The target is an Rpn family recombination-promoting nuclease/putative transposase from Lactobacillus.

Target sequence: MVKKIEPWFGFTEDKVFGMVMENKEFCKYLLEIIIPDLKIKKIDWLDKQVEINNLKRKNEAKEVRLDVLVTDHEGRVFNIEMQTTDQDDIGRRIRYYLSRLDLRYTLNKGKTYRNLKDAYIIFLCNFKPKKDDKFYESYHTYSDQDKSKQLQDGVTKIIINSQVSAKGQSEDLKALAKLMNNEPVKLNKHFDYAQRRIKEINEDPETREKIMLYETRMLEREQAAGKAGYEQGKEEGKIDVAKVILENQMDNGSTLEQATEFIRNLKIIPNEKLEKIVAMYK

Starting minibinder sequence: SVKELMKRLEELFLKMVDKFAYKFYEIKNGGGDEEDYERLKKRLRRMLNYFQSTFETLEELMKQ

A model of the two together, with the target as the first chain:
């Protein structure tokens, strides 16, 4: 492979993020820059992209796949998630993830709740911010009657949005924002590692195939299960797909004739329907 | 081999078309709104560009 492949799978693609975070030294570094007063001597994987099911509601409960889940030398638990889409649900998603994590660490009979370890839920977001969003926000639970009184539940929730200005933040957090935004970073060996790894992933066509397969399978998991009329609905939706393909080909420099022939050769819709679609763009 | 990977990518592309097609149908039939539709279009355009760039790279490798 001699040339850089464009477009580029960046740090915020789920599979790329997971592959980069497989390095314990880099993962530890990220945790320490996100939680600066936290000292971590050693981390271990609790699991790699964990699927957690609700045992009481098997087949009905929403499955959770965690991007990064680690523990440290003190037994503290860290979950780091990458989000590129704003579904206006981060608070509820954090609540659901935390409850699913606790199933892994359910206390045995006879153990005190005091032994439940601290948990950090970290969301790295790369999407358009709302008006009052900050680059970095941490959340704890406080008394409604006394806002200075923190409930000591051992939970810290952190939301970082790379599309909010990182002005006033550490150089490390500014660099993280740049990495998340696919901008070049020159700061230290950790960002050198991350950028080198991302480049290696993108330059291997077999690895790119695996990423595109993963994304295609995620579309299927987002669909309602057992929906009647799947094949007919799929046929109807191919009209929309064909329009997007046609527009994308022309935006990338193809003539209408070239884009039309490309779609014709795919044989995803009947030629009669393709001709009707093409007529709309003359 | 490069040829085998190209064949697998062609098959994957058609699977992707099917998954996006059904997702568009769901949104249009009460499973989402106009904002969901535009997000799905952007997602599809990204995937189309990833496939095209990867095919172009493999075609260059076949030319040596």
């Amino acid at each position: 492979m001699v040339k850089k492949i464009e477009p580029w799978f960046g740090f915020t693609e789920d599979k790329v993020f997971g592959m980069v975070m497989e390095n314990k030294e880099f993962c530890k570094y990220l945790l320490e820059i996100i939680i600066p007063d936290l000292k971590i001597k050693k981390i271990d994987w609790l699991d790699k992209q964990v699927e957690i099911n609700n045992l009481k509601r098997k087949n009905e409960a929403k499955e959770v796949r965690l991007d990064v889940l680690v523990t440290d030398h003190e037994g503290r638990v860290f979950n780091i998630e990458m989000q590129t889409t704003d579904q206006d649900d981060i608070g509820r998603r954090i609540r659901y993830y935390l409850s699913r994590l606790d199933l892994r660490y359910t206390l045995n009979k006879g153990k005190t709740y005091r032994n439940l370890k601290d948990a950090y839920i970290i969301f790295l977001c790369n999407f358009k911010p709302k008006k009052d969003d900050k680059f970095y926000e941490s959340y704890h639970t406080y008394s409604d009657q006394d806002k200075s009184k923190q409930l000591q539940d051992g939970v810290t929730k952190i939301i970082i949005n790379s599309q909010v200005s990182a002005k006033g933040q550490s150089e490390d957090l500014k660099a993280l924002a740049k990495l998340m935004n696919n901008e070049p970073v020159k700061l230290n060996k950790h960002f050198d590692y991350a950028q080198r790894r991302i480049k290696e992933i993108n330059e291997d066509p077999e690895t790119r195939e695996k990423i595109m397969l993963y994304e295609t399978r995620m579309l299927e998991r987002e669909q309602a299960a057992g929906k009647a009329g799947y094949e007919q609905g799929k046929e109807e939706g191919k009209i929309d797909v064909a329009k997007v393909i046609l527009e994308n080909q022309m935006d990338n420099g193809s003539t209408l004739e070239q884009a039309t022939e490309f779609i014709r050769n795919l044989k995803i819709i009947p030629n009669e329907k393709l001709e009707k679609i093409v007529a709309m763009y003359k | 081999s490069v040829k085998e990977l190209m064949k697998r990518l062609e098959e994957l592309f058609l699977k992707m078309v099917d998954k996006f097609a059904y997702k568009f149908y769901e949104i249009k039939n009460g499973g989402g709104d106009e904002e969901d539709y535009e997000r799905l279009k952007k997602r599809l355009r990204r995937m189309l560009n990833y496939f095209q760039s990867t095919f172009e790279t493999l075609e260059e490798l076949m030319k040596q």

All structures here are computed, and each verdict on whether a swap helps, harms or leaves binding alone is likewise a prediction, not a measurement.

The first step makes the swap L5Q in the binder's first helix, and it is expected to reduce affinity. The leucine lies against target P205, E206 and E209. Glutamine stays in place and hydrogen bonds to E209 and the backbone of P205, but the neighbouring binder residues R8 and L9 no longer pack against E209. The new bonds probably do not repay the lost nonpolar contact, since an amide must give up bonds to water to form them. The starting design remains the parent sequence, the best so far and the base for the next swaps.

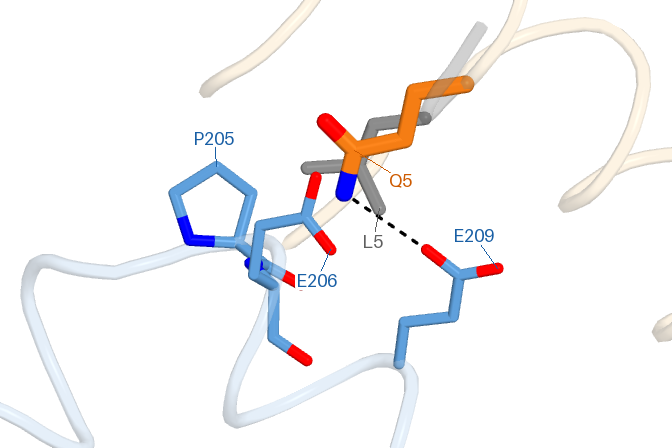
L5Q beside target P205, E206 and E209, with the old side chain in gray, the new one in orange and target residues in blue. In every panel, a dashed line is a polar contact in that particular model; a bond that most other predictions lack is treated as absent in the text.

R45Q and Y50E, both in the second helix, are together predicted to be neutral. Glutamine 45 gives up the arginine's salt bridge to target D251 and only grazes V244 and N248. Glutamate 50 keeps the tyrosine's contacts with target P7, F9 and M212, and trades a hydrogen bond to target E13 for a salt bridge to R208. Losses and gains may cancel, and neither swap is kept.

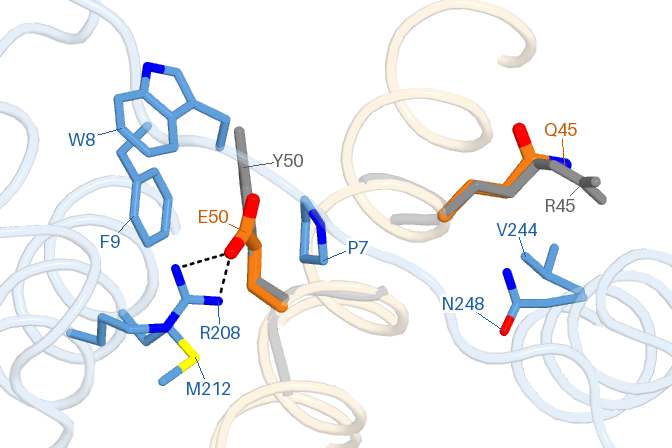
Y50E and R45Q with target P7, W8, F9, R208, M212, V244 and N248.

With L48S and Y50R, the modelled interaction gets weaker. Binder L48 rests on target I245 and N248, which the short serine hardly reaches. Arginine 50 leaves target M212 but holds on to P7 and F9, bonds to the backbone of W8 and forms salt bridges with E13 and E215. Lost hydrophobic packing at position 48 is the likelier cause, though the swaps are not separated. The pair is dropped.

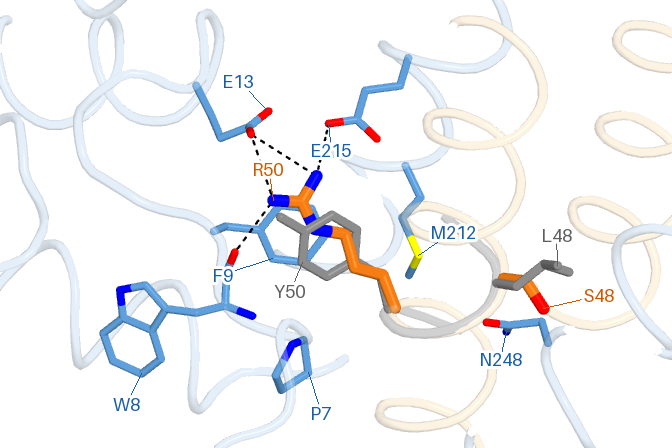
Y50R and L48S with target P7, W8, F9, E13, M212, E215 and N248.

The next step combines R8H, Y25Q and T54M and is predicted to be deleterious. Histidine 8 has no lasting contact where arginine paired with target E209, and methionine 54 retains target M212 but loses the threonine's contact with P205 and hydrogen bond to R208. Binder L5 also comes away from the target. Glutamine 25 adds hydrogen bonds to the target backbone at E235, E236 and G237, apparently too little to offset the loosening around P205 and E209. The parent sequence stands.

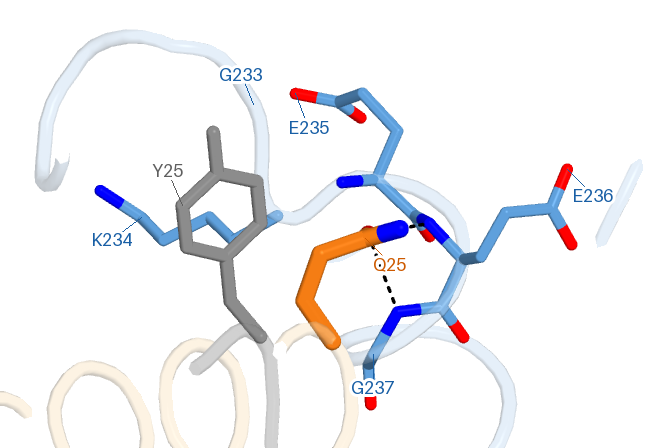
Y25Q with target G233, K234, E235, E236 and G237.

Y22I, in the first helix, is expected to enhance affinity. The tyrosine lies against target Q223, Y230 and G233, whereas isoleucine packs against Q223 and K234. On the other helix, binder R45 shifts from target V244 to make a salt bridge with E247 and a hydrogen bond with N248. A compact hydrophobic side chain may seat the helix better than a long aromatic one, although the contacts do not settle the reason. This design becomes the parent sequence.

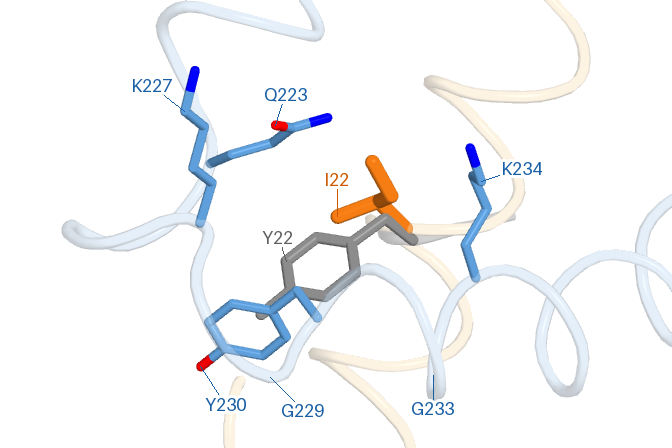
Y22I with target Q223, K227, G229, Y230, G233 and K234.

Making L5Q, R46K and M47F together is expected to reduce affinity. Glutamine 5 again bonds to target P205 and E209 and gives up the leucine's contact with E206. Lysine 46 preserves the salt bridge to target E13, while phenylalanine 47 touches target M212 but lacks the methionine's contact with E215. L5Q was unfavorable alone and may account for some of the loss. None of these swaps is retained.

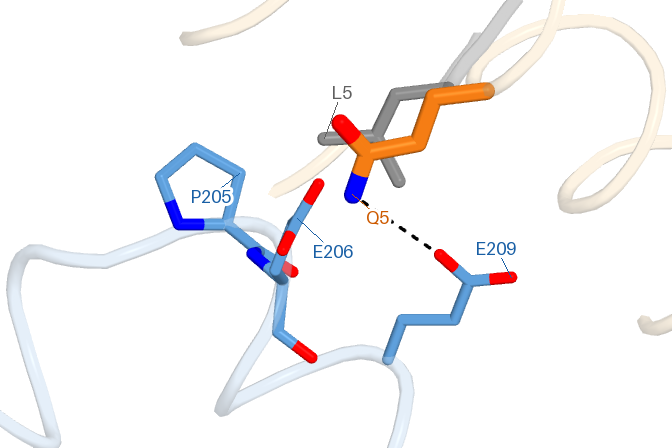
L5Q with target P205, E206 and E209.

When L5Q is paired with T57M, the modelled interaction stays about the same. The glutamine makes the same hydrogen bonds as before. Toward the end of the second helix, threonine 57 only brushes target P205, whereas methionine extends across E203, P205 and R208. This added packing plausibly compensates for the glutamine, and the parent sequence is unchanged.

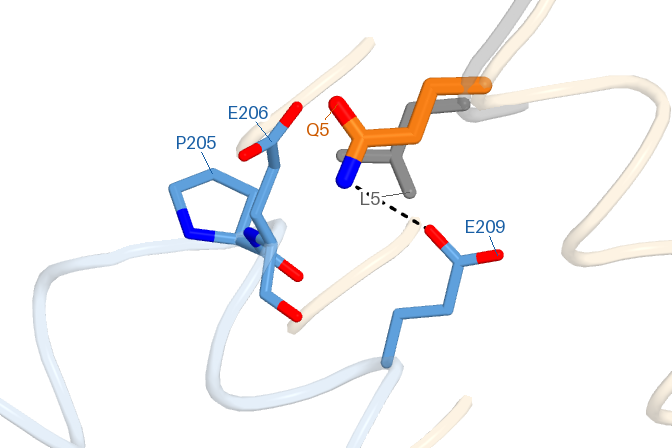
L5Q shown against target P205, E206 and E209.

K19N with R45T is predicted to be neutral. Asparagine 19 loses the lysine's salt bridge to target E220, but still lies against L219 and E220 and hydrogen bonds to Q223 and the backbone of T216. Threonine 45 is too short to keep the arginine's salt bridges to target E247 and D251. These ion pairs seem dispensable, perhaps because water competes for them, and this fits the earlier step containing R45Q. The swaps are not carried forward.

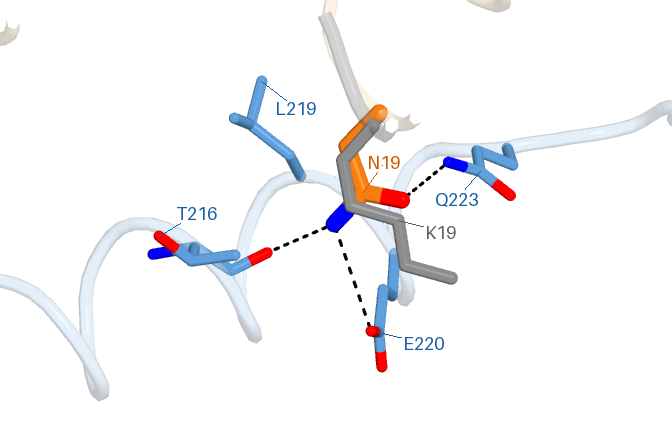
K19N with target T216, L219, E220 and Q223.

L12K, F13L and R43P together make the modelled interaction much weaker. Binder L12 sits on a largely nonpolar patch of target M212, L213 and T216, which lysine abandons for a salt bridge with E209. Leucine 13 scarcely reaches target L266, where the phenylalanine packed. Proline 43 loses the arginine's contacts with target L219 and E222 and, lacking a backbone NH, may also distort the second helix. Binder L5 loses its contacts too. Any of the swaps could contribute, and all are discarded.

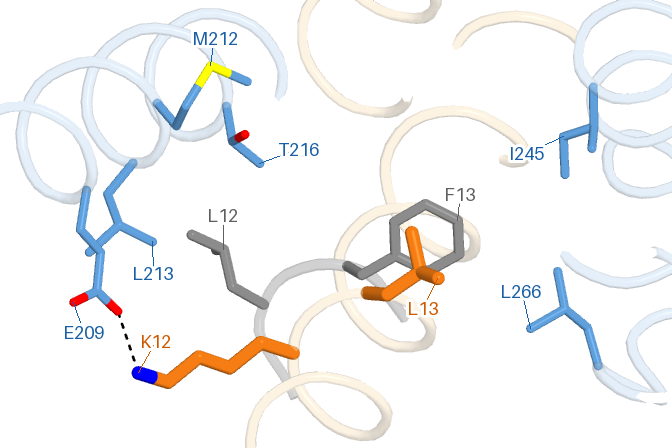
L12K and F13L with target E209, M212, L213, T216, I245 and L266.

The combination of K19F, Y50R and T57M is predicted to be beneficial. Phenylalanine 19 gives up the lysine's salt bridge and spreads over target T216, L219 and E220. Arginine 50 leaves target R208 and M212, stays on P7 and F9, and engages the W8 backbone and the acidic E13 and E215. Methionine 57 again covers target E203, P205 and R208. Broader packing at positions 19 and 57 is a reasonable explanation, but no single swap can be credited. All three enter the parent sequence.

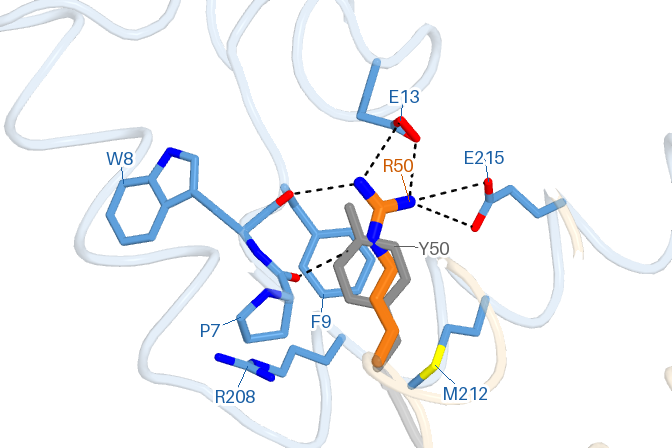
Y50R with target P7, W8, F9, E13, R208, M212 and E215.

L12Q with E26Y is expected to reduce affinity sharply. Glutamine 12 hydrogen bonds to target E209 and the backbone of L213, but no longer packs against M212 or T216. Binder E26 only skims target Q223 and A224, and the tyrosine finds no stable contact, so little is visibly lost there. Both designs with a polar residue at position 12 fare very poorly, which suggests that this patch needs a hydrophobic partner, although neither tests the position alone. The parent sequence is retained.

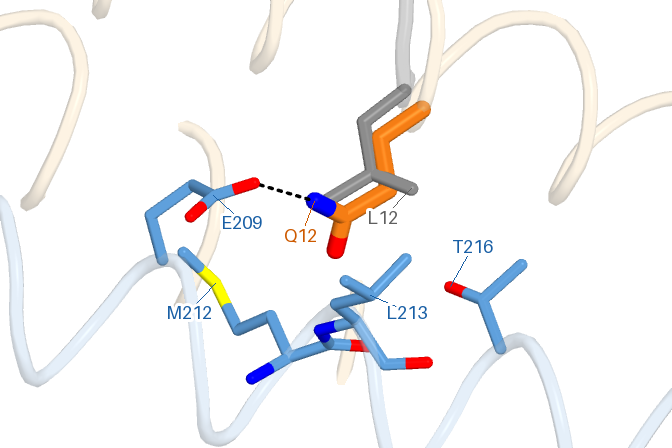
L12Q with target E209, M212, L213 and T216.

On its own, R50M is predicted to leave affinity essentially unchanged. Methionine forfeits the arginine's salt bridges to target E13 and E215 and its backbone hydrogen bond, and instead packs against target P7, W8, F9 and M212. Every residue tried at position 50 contacts P7 and F9, so covering this loop may matter more than carrying a particular charge. Arginine stays in the parent sequence.

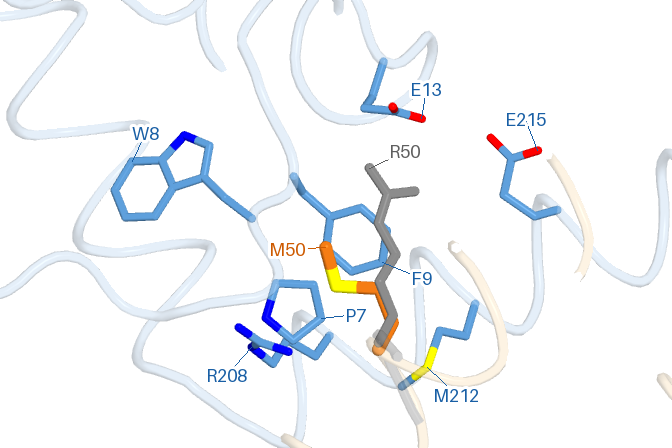
R50M with target P7, W8, F9, E13, R208, M212 and E215.

After V17L and L61K, the modelled interaction gets stronger. Valine 17 touches target V241 and I268, and the longer leucine also reaches I245, probably filling this hydrophobic site more fully. Near the binder's C terminus, lysine 61 lies against target P205, which the leucine hardly met. Binder R45, R46 and N49 also pick up contacts with target I5. The share due to each swap is unknown, and both join the parent sequence.

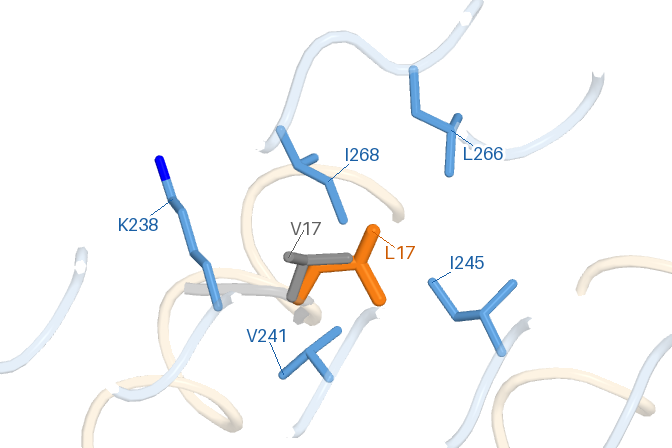
V17L with target K238, V241, I245, L266 and I268.

L14V is predicted to be neutral. Binder L14 is only at the fringe of target L266 and I268, and valine makes no persistent contact. There seems to be little to lose by shortening this side chain, and the swap is not adopted.

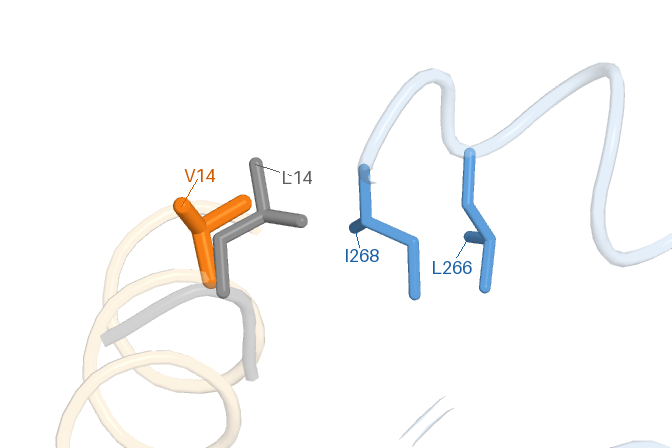
L14V with target L266 and I268.

The best design overall carries V17L, K19F, Y22I, Y50R, T57M and L61K. It is predicted to bind far better than the starting design, and its interface is modelled with confidence.

Final sequence: SVKELMKRLEELFLKMLDFFAIKFYEIKNGGGDEEDYERLKKRLRRMLNRFQSTFEMLEEKMKQ

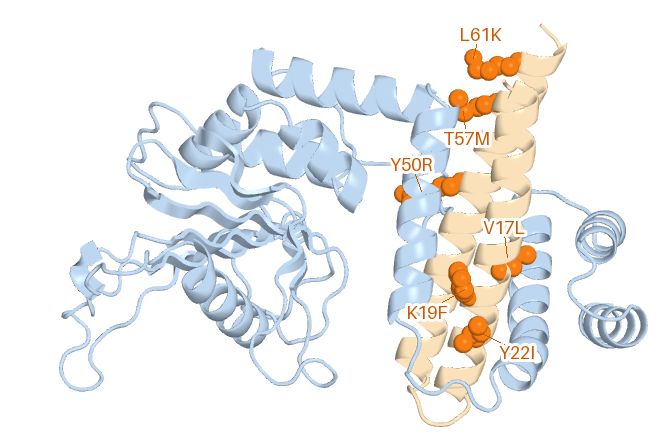
The whole final complex, with the target in pale blue, the binder in pale orange and side chains that differ from the start as orange spheres.

For this target, the predictions favor hydrophobic side chains long enough to reach the nonpolar patches along its helices. Binder L12 on target M212, L213 and T216 appears central, supported by L48 on target I245, F13 on target L266 and leucine at position 17 against target V241, I245 and I268. Single swaps favor leucine over glutamine at binder position 5 and isoleucine over tyrosine at 22. Phenylalanine at 19, methionine at 57 and lysine at 61 add or reshape packing in improved designs, though only in combination with other swaps.

The predictions are more tolerant at binder positions 14, 45 and 50. Position 50 accepts arginine or methionine against target P7 and F9, and the salt bridges from position 45 appear optional. They argue against polar residues at 12, a small polar residue at 48, proline within the second helix, and losing the contacts of binder R8 and T54 with target E209 and R208. In these models, a new hydrogen bond or salt bridge is generally a poor exchange for established hydrophobic packing.